A binder for this site on the anti-sigma factor antagonist from Pseudomonadota had to meet two chemical demands at once. The largely helical surface exposes leucine, isoleucine and valine side chains, which favor burial, among serines, lysine and arginines, which need either water or a polar partner. The structures and outcomes reported here came from a structural model and, although plausible, are predictions that have not been checked by experiment.

The target sequence was: MKATVTHRKIGQVDTVAIAGRLTAAEAPAVRQEILQVLERGDARLVLDLPEMTFCDSSGLSVLISALKAARGSGGNVSLAGLTPAVRALIELTRLQQVFEIFDDAEVAAARMG

The starting design, an 83-residue minibinder, was: SPYTPKQQVKVRVYIFRAVVSSEEELRQMSLKMLKQVLRFVKDILKQVENLAAPETVQEIKDAIALIEKIIKEKIAAGDTDNN

Co-folded model of the target and the binder:
Amino acid sequence: MKATVTHRKIGQVDTVAIAGRLTAAEAPAVRQEILQVLERGDARLVLDLPEMTFCDSSGLSVLISALKAARGSGGNVSLAGLTPAVRALIELTRLQQVFEIFDDAEVAAARMG
Amino acid sequence: SPYTPKQQVKVRVYIFRAVVSSEEELRQMSLKMLKQVLRFVKDILKQVENLAAPETVQEIKDAIALIEKIIKEKIAAGDTDNN
Repeated sequence: MKATVTHRKIGQVDTVAIAGRLTAAEAPAVRQEILQVLERGDARLVLDLPEMTFCDSSGLSVLISALKAARGSGGNVSLAGLTPAVRALIELTRLQQVFEIFDDAEVAAARMG
Repeated sequence: SPYTPKQQVKVRVYIFRAVVSSEEELRQMSLKMLKQVLRFVKDILKQVENLAAPETVQEIKDAIALIEKIIKEKIAAGDTDNN
């Protein structure tokens, strides 16, 4: 029900997994955790999302906040492992135009490398 | 899609506003990112222009004009896609 956020490195790239639902209720805490990871690293971030089963516009705003923060520090954010429901929302909102999207986090991290 | 056409417009406009939140933020973006954001905003306009309120459509058009202006200024200043 609630979102679970875990952080790991793939090589030199910070990777944050979000599991569960990302809606208005979860957005502030998840945003804070992601921004802390970006602040402490070199702003190369993969969001690893195969367990993010639901996302709404508030959740997409979190992803956009991460992208803006990373790019402000000279880095970037990639998305990996989108579920079909979340992929549909990304496409509906045209966010594939501003995010690089990969099938899995290892590929994403290698490309950020 | 679980969204009605009216809900799709609302979500698209909400996300447009999240991506394009201020002129200051746009001016801090690299040329590469500005071009990506421009393409995104033009695509959003196409998706909503026949359904969104006239004020909203104008807001999006104004954002496009601003982004194009900033891109021209950065190119004139010598920026490249790698900056």

Each step made one substitution in the working design, the best variant up to that point, and was judged against it.

The first step was F40→M, in the binder's third helix, where the phenylalanine lay against target residues R94, L95, Q97 and V98. Predicted affinity decreased sharply, and the substitution was set aside. The variant could not be placed reliably on the target, which suggested that the interface, as it then stood, depended on the packing of the ring.

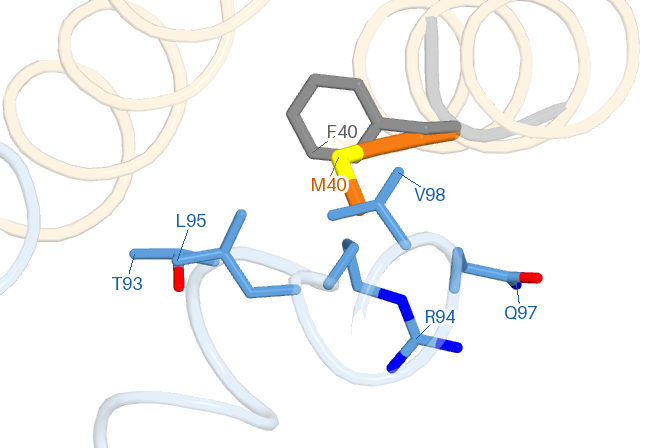
F40→M overlaid on the working design's pose, with the old side chain in gray, the new one in orange and target residues, including R94, L95, Q97 and V98, in blue. Each close-up shows one of several predicted models, with close polar atoms joined by dashes; some don't hold up in repeat predictions, and the text doesn't count them.

I15→K altered a residue of the binder's first helix that nestled among the target's L60, I64, T93 and L95. The variant scored far below the working design and had no dependable bound arrangement. Burying a charge in this mostly nonpolar patch was probably too costly.

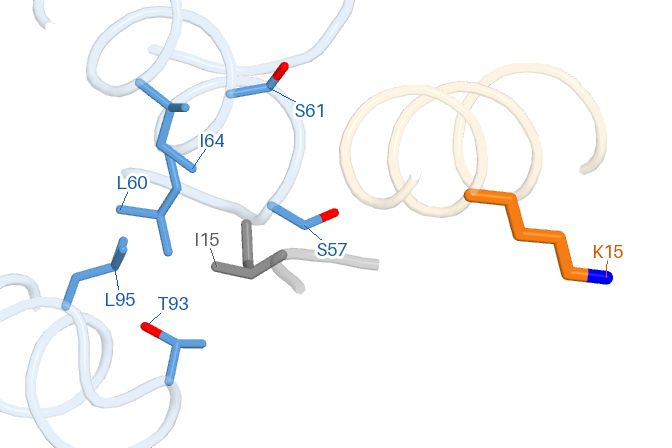
I15→K overlaid on the working design's pose, among target L60, I64, T93 and L95.

Next to it, Y14→L replaced a tyrosine that rested on the target's S57 and S61. This was predicted to impair binding severely, so the tyrosine stayed. The modelled complex was uncertain, but a purely hydrocarbon side chain may have been a poor neighbor for two serine hydroxyls.

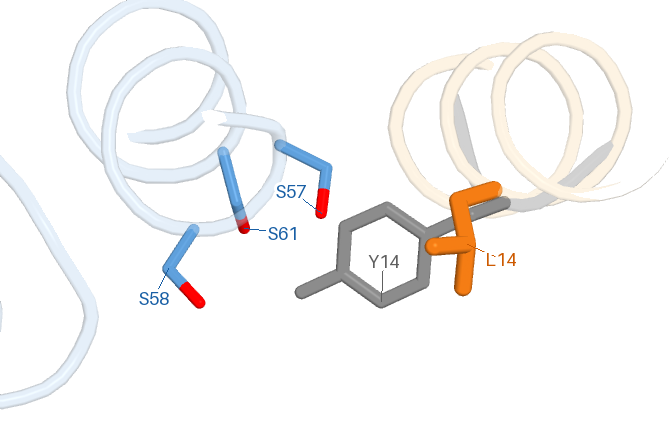
Y14→L overlaid on the working design's pose, beside target S57, S58 and S61.

F40→H returned to the phenylalanine that covered the target's R94, L95, Q97 and V98. It was expected to reduce affinity greatly and was not kept. No trustworthy pose emerged; histidine, though aromatic, was perhaps too polar for a surface of aliphatic carbons.

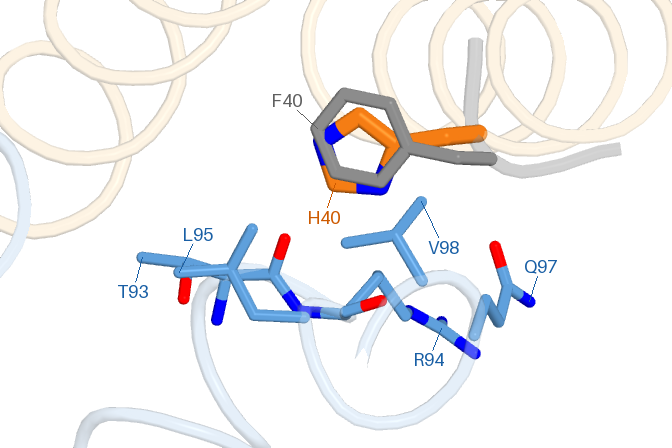
F40→H with target R94, L95, Q97 and V98.

With I15→R, arginine took the place of the isoleucine that touched target L60, I64, T93 and L95. Predicted affinity decreased steeply, and the binder's position became unclear. As with lysine, a long cationic side chain seemed incompatible with the hydrophobic patch.

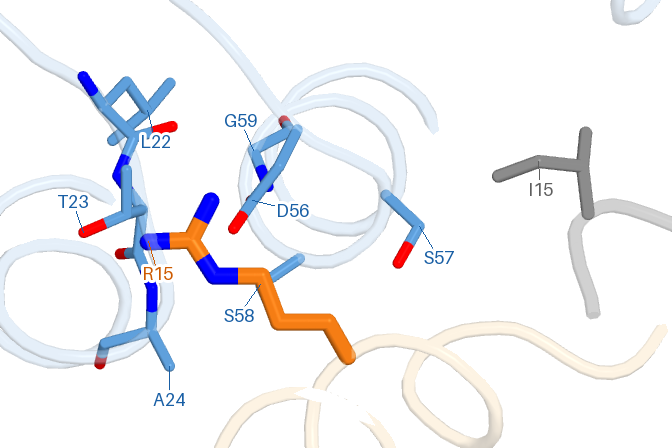
I15→R overlaid on the working design's pose, with target L22, T23, A24, D56 and S57.

I15→L offered the same patch an isomer of the original isoleucine. This variant also scored far below the working design, without a credible pose, and I15 was retained. Since size and hydrophobicity were nearly unchanged, the position apparently required the β-branched shape of isoleucine as well.

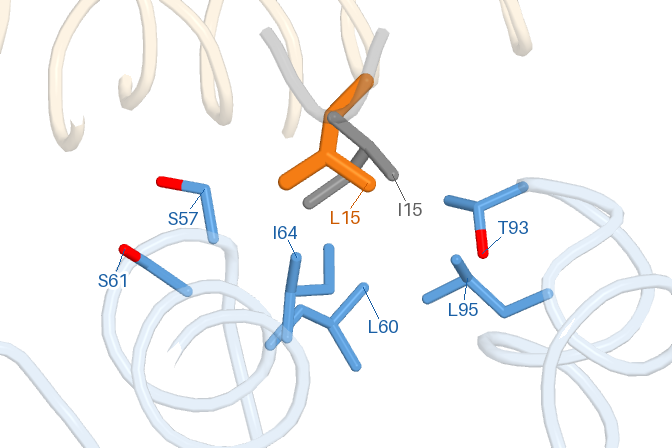
I15→L among target L60, I64, T93 and L95.

In the binder's third helix, D43→T changed an aspartate that lay along the target's R94, formed a salt bridge with it and hydrogen-bonded to Q97. The substitution was predicted to impair binding markedly and was dropped. Threonine preserved the packing and the hydrogen bond, but the salt bridge disappeared, as did the contact of binder I44 with R94. Loss of the charge pair was the likeliest cause.

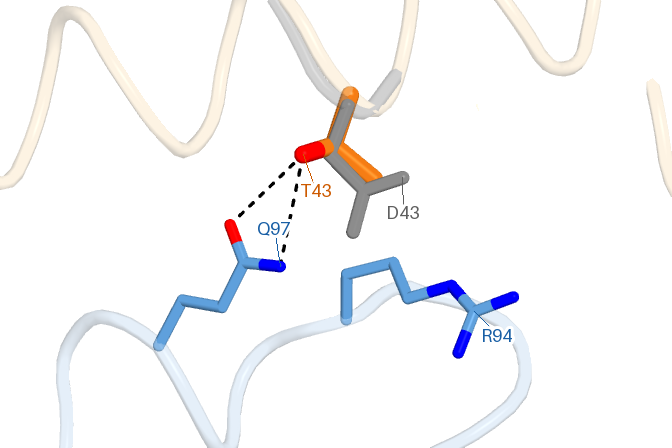
D43→T beside target R94 and Q97.

R39→Y involved a binder arginine that only grazed the target's Q97. A large decrease in predicted affinity followed, and the arginine was left in place. The variant had no well-defined pose, and so slight an original contact did not explain the result.

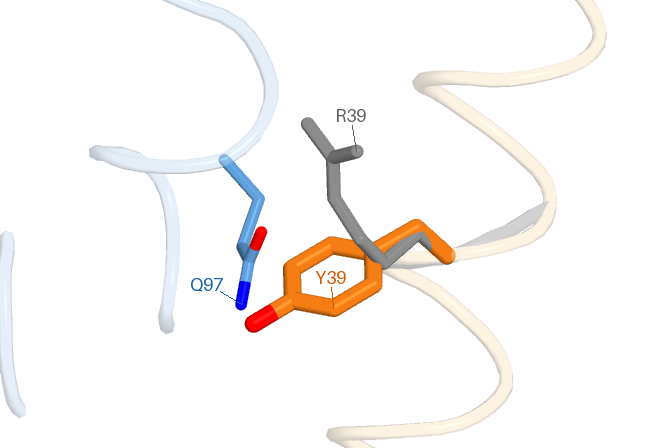
R39→Y overlaid on the working design's pose, near target Q97.

Q8→I exchanged a glutamine of the binder's first helix that leaned on the target's L92. The variant scored far below the working design and was discarded. Isoleucine still touched L92, and binder Q47 gained a hydrogen bond to target R94, but binder R12 now lay close to that same arginine. Repulsion between the two positive charges may have outweighed any gain.

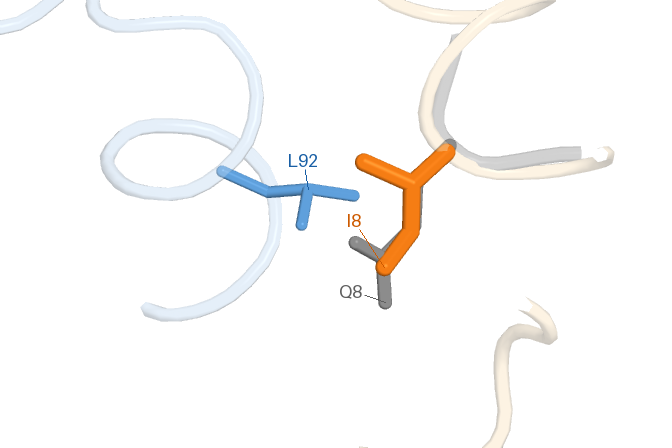
Q8→I against target L92.

In a binder loop, S21→Y replaced a serine that hydrogen-bonded to the target's K68. The change was expected to reduce affinity substantially, and it left the complex poorly defined. Tyrosine carries its hydroxyl much farther from the backbone and presumably could not reproduce the serine's bond.

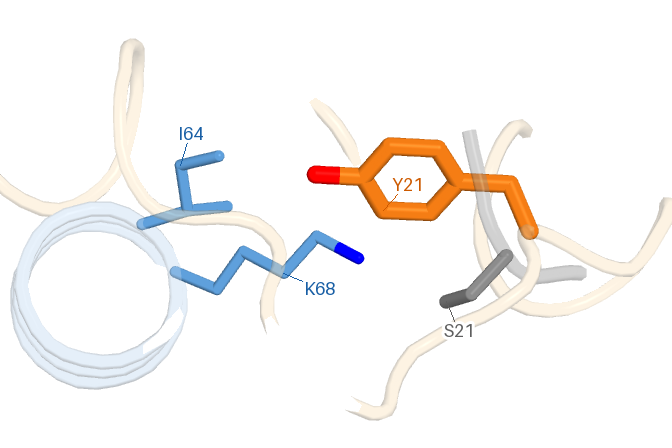
S21→Y overlaid on the working design's pose, with target I64 and K68.

R12→D reversed the charge of a binder residue that both lay against the target's L92 and hydrogen-bonded to its backbone. Predicted affinity decreased greatly, with no reliable pose to inspect. Aspartate was probably too short to cover the leucine, and its carboxylate cannot donate a hydrogen bond as arginine does.

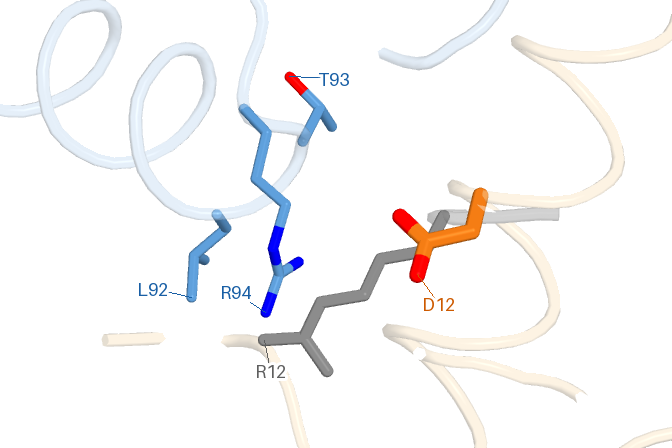
R12→D near target L92, T93 and R94.

D43→Q put a neutral amide in place of the aspartate that engaged the target's R94 and Q97. It was predicted to impair binding strongly, and the bound geometry was unresolved. Taken with the threonine variant, this suggested that hydrogen-bonding capacity could not stand in for a negative charge opposite R94.

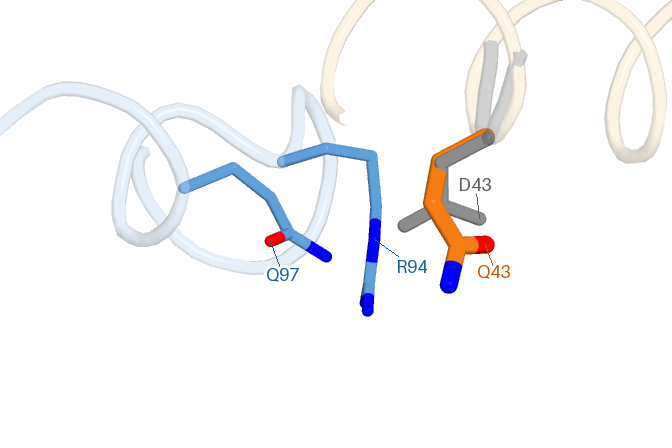
D43→Q overlaid on the working design's pose, beside target R94 and Q97.

In the binder's second helix, E25→W changed the glutamate that formed a salt bridge with the target's K68. The variant scored far below the working design and could not be positioned with confidence. A bulky, neutral indole most likely deprived the lysine of its counter-charge.

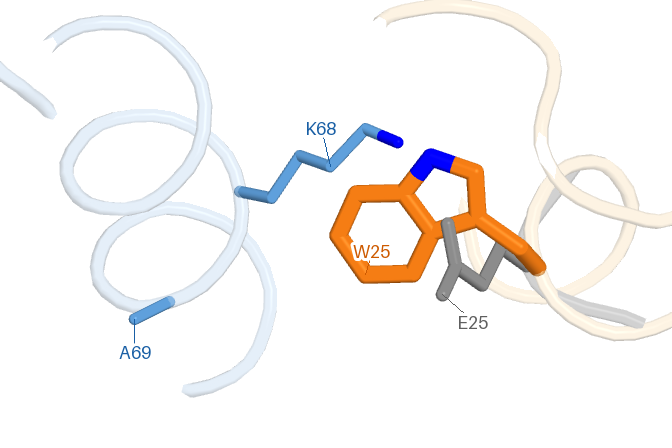
E25→W overlaid on the working design's pose, near target K68 and A69.

V19→S concerned a binder valine whose side chain met the target's I64 and whose backbone hydrogen-bonded to K68. This was expected to reduce affinity considerably, so the starting sequence remained the working design. No convincing pose was found. Because serine has the same backbone groups, the loss of nonpolar contact with I64 was the more plausible explanation.

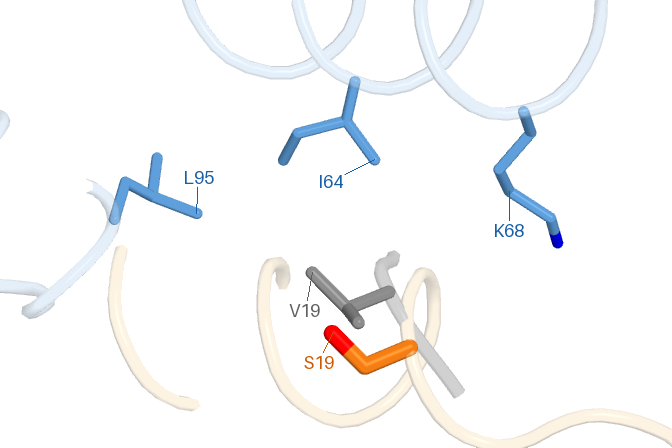
V19→S with target I64, K68 and L95.

Y14→D introduced aspartate where the tyrosine lay over the target's S57 and S61. Predicted affinity increased, and the variant became the working design. The aspartate only brushed S57, while binder I15 gained contact with that serine; binder A18 lost its packing against target I64, and binder F40 its contact with V98. The contacts alone did not account for the gain. Given the leucine result, a small, readily hydrated residue may have suited this polar edge and allowed I15 to settle differently.

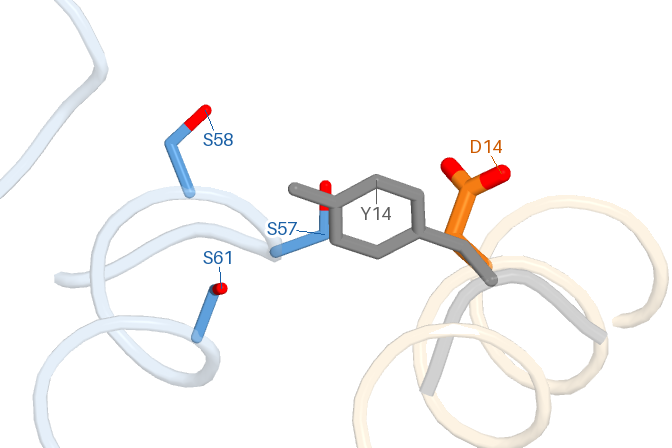
Y14→D beside target S57, S58 and S61.

F40→M was then made in the design carrying D14, where the phenylalanine rested on the target's R94 and L95. Here it was predicted to improve binding and was carried forward. Methionine lay against R94 and Q97, and binder Y3 lost its contact with target L92. The same substitution had scored far below the working design in the first step, and the two backgrounds differed only at position 14. D14 may therefore have shifted or steadied the interface enough for a flexible side chain to serve better than the ring.

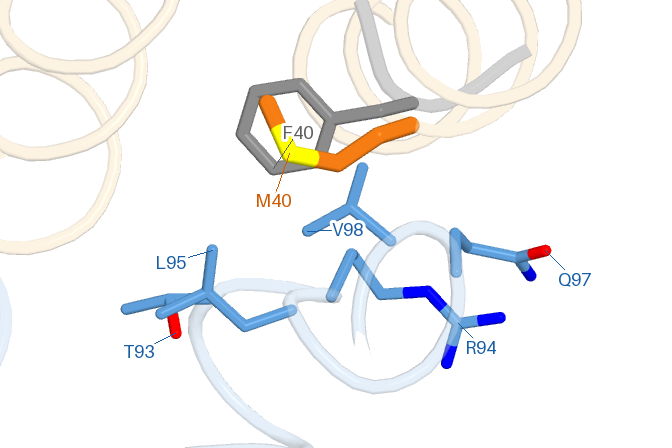
F40→M with target T93, R94, L95, Q97 and V98.

The best design of the series, Y14→D + F40→M, scored far above the start and had a confidently predicted interface. Its sequence was: SPYTPKQQVKVRVDIFRAVVSSEEELRQMSLKMLKQVLRMVKDILKQVENLAAPETVQEIKDAIALIEKIIKEKIAAGDTDNN

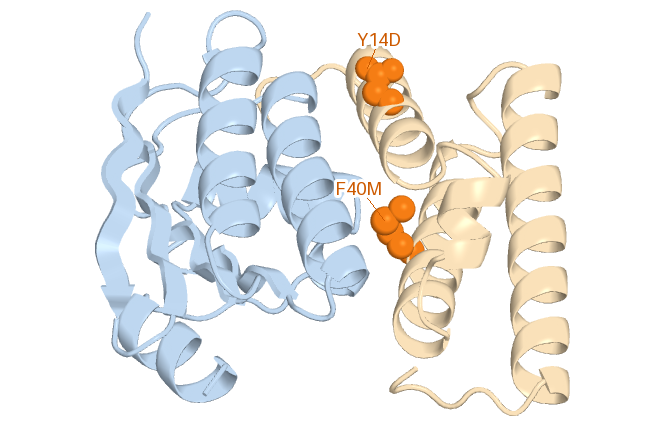
The whole final complex, with the target in pale blue, the binder in pale orange and the side chains of Y14→D + F40→M as orange spheres.

Overall, the predictions favored a closely fitted nonpolar center surrounded by polar partners for the target's basic residues. At the center, binder position 15 called for isoleucine against target L60, I64, T93 and L95, and position 19 for a nonpolar residue such as valine against I64. Around it, the acidic E25 and D43 of the binder paired with target K68 and R94, respectively, and the small hydroxyl side chain of S21 gave K68 a further partner. Binder Q8 and R12 were preferred at target L92, and R39 near Q97. Binder M33 and Q36 met target R71 but were never varied.

The predictions disfavored charge or even altered branching at position 15, neutral replacements for either salt-bridging acid, aspartate at 12, isoleucine at 8, and tyrosine at 21 or 39. Beside the target's serines, position 14 did best with a small acidic side chain and worst with leucine. At position 40, histidine fared poorly in the starting design, and methionine was favored over phenylalanine only with D14 present, so these two positions are best chosen together.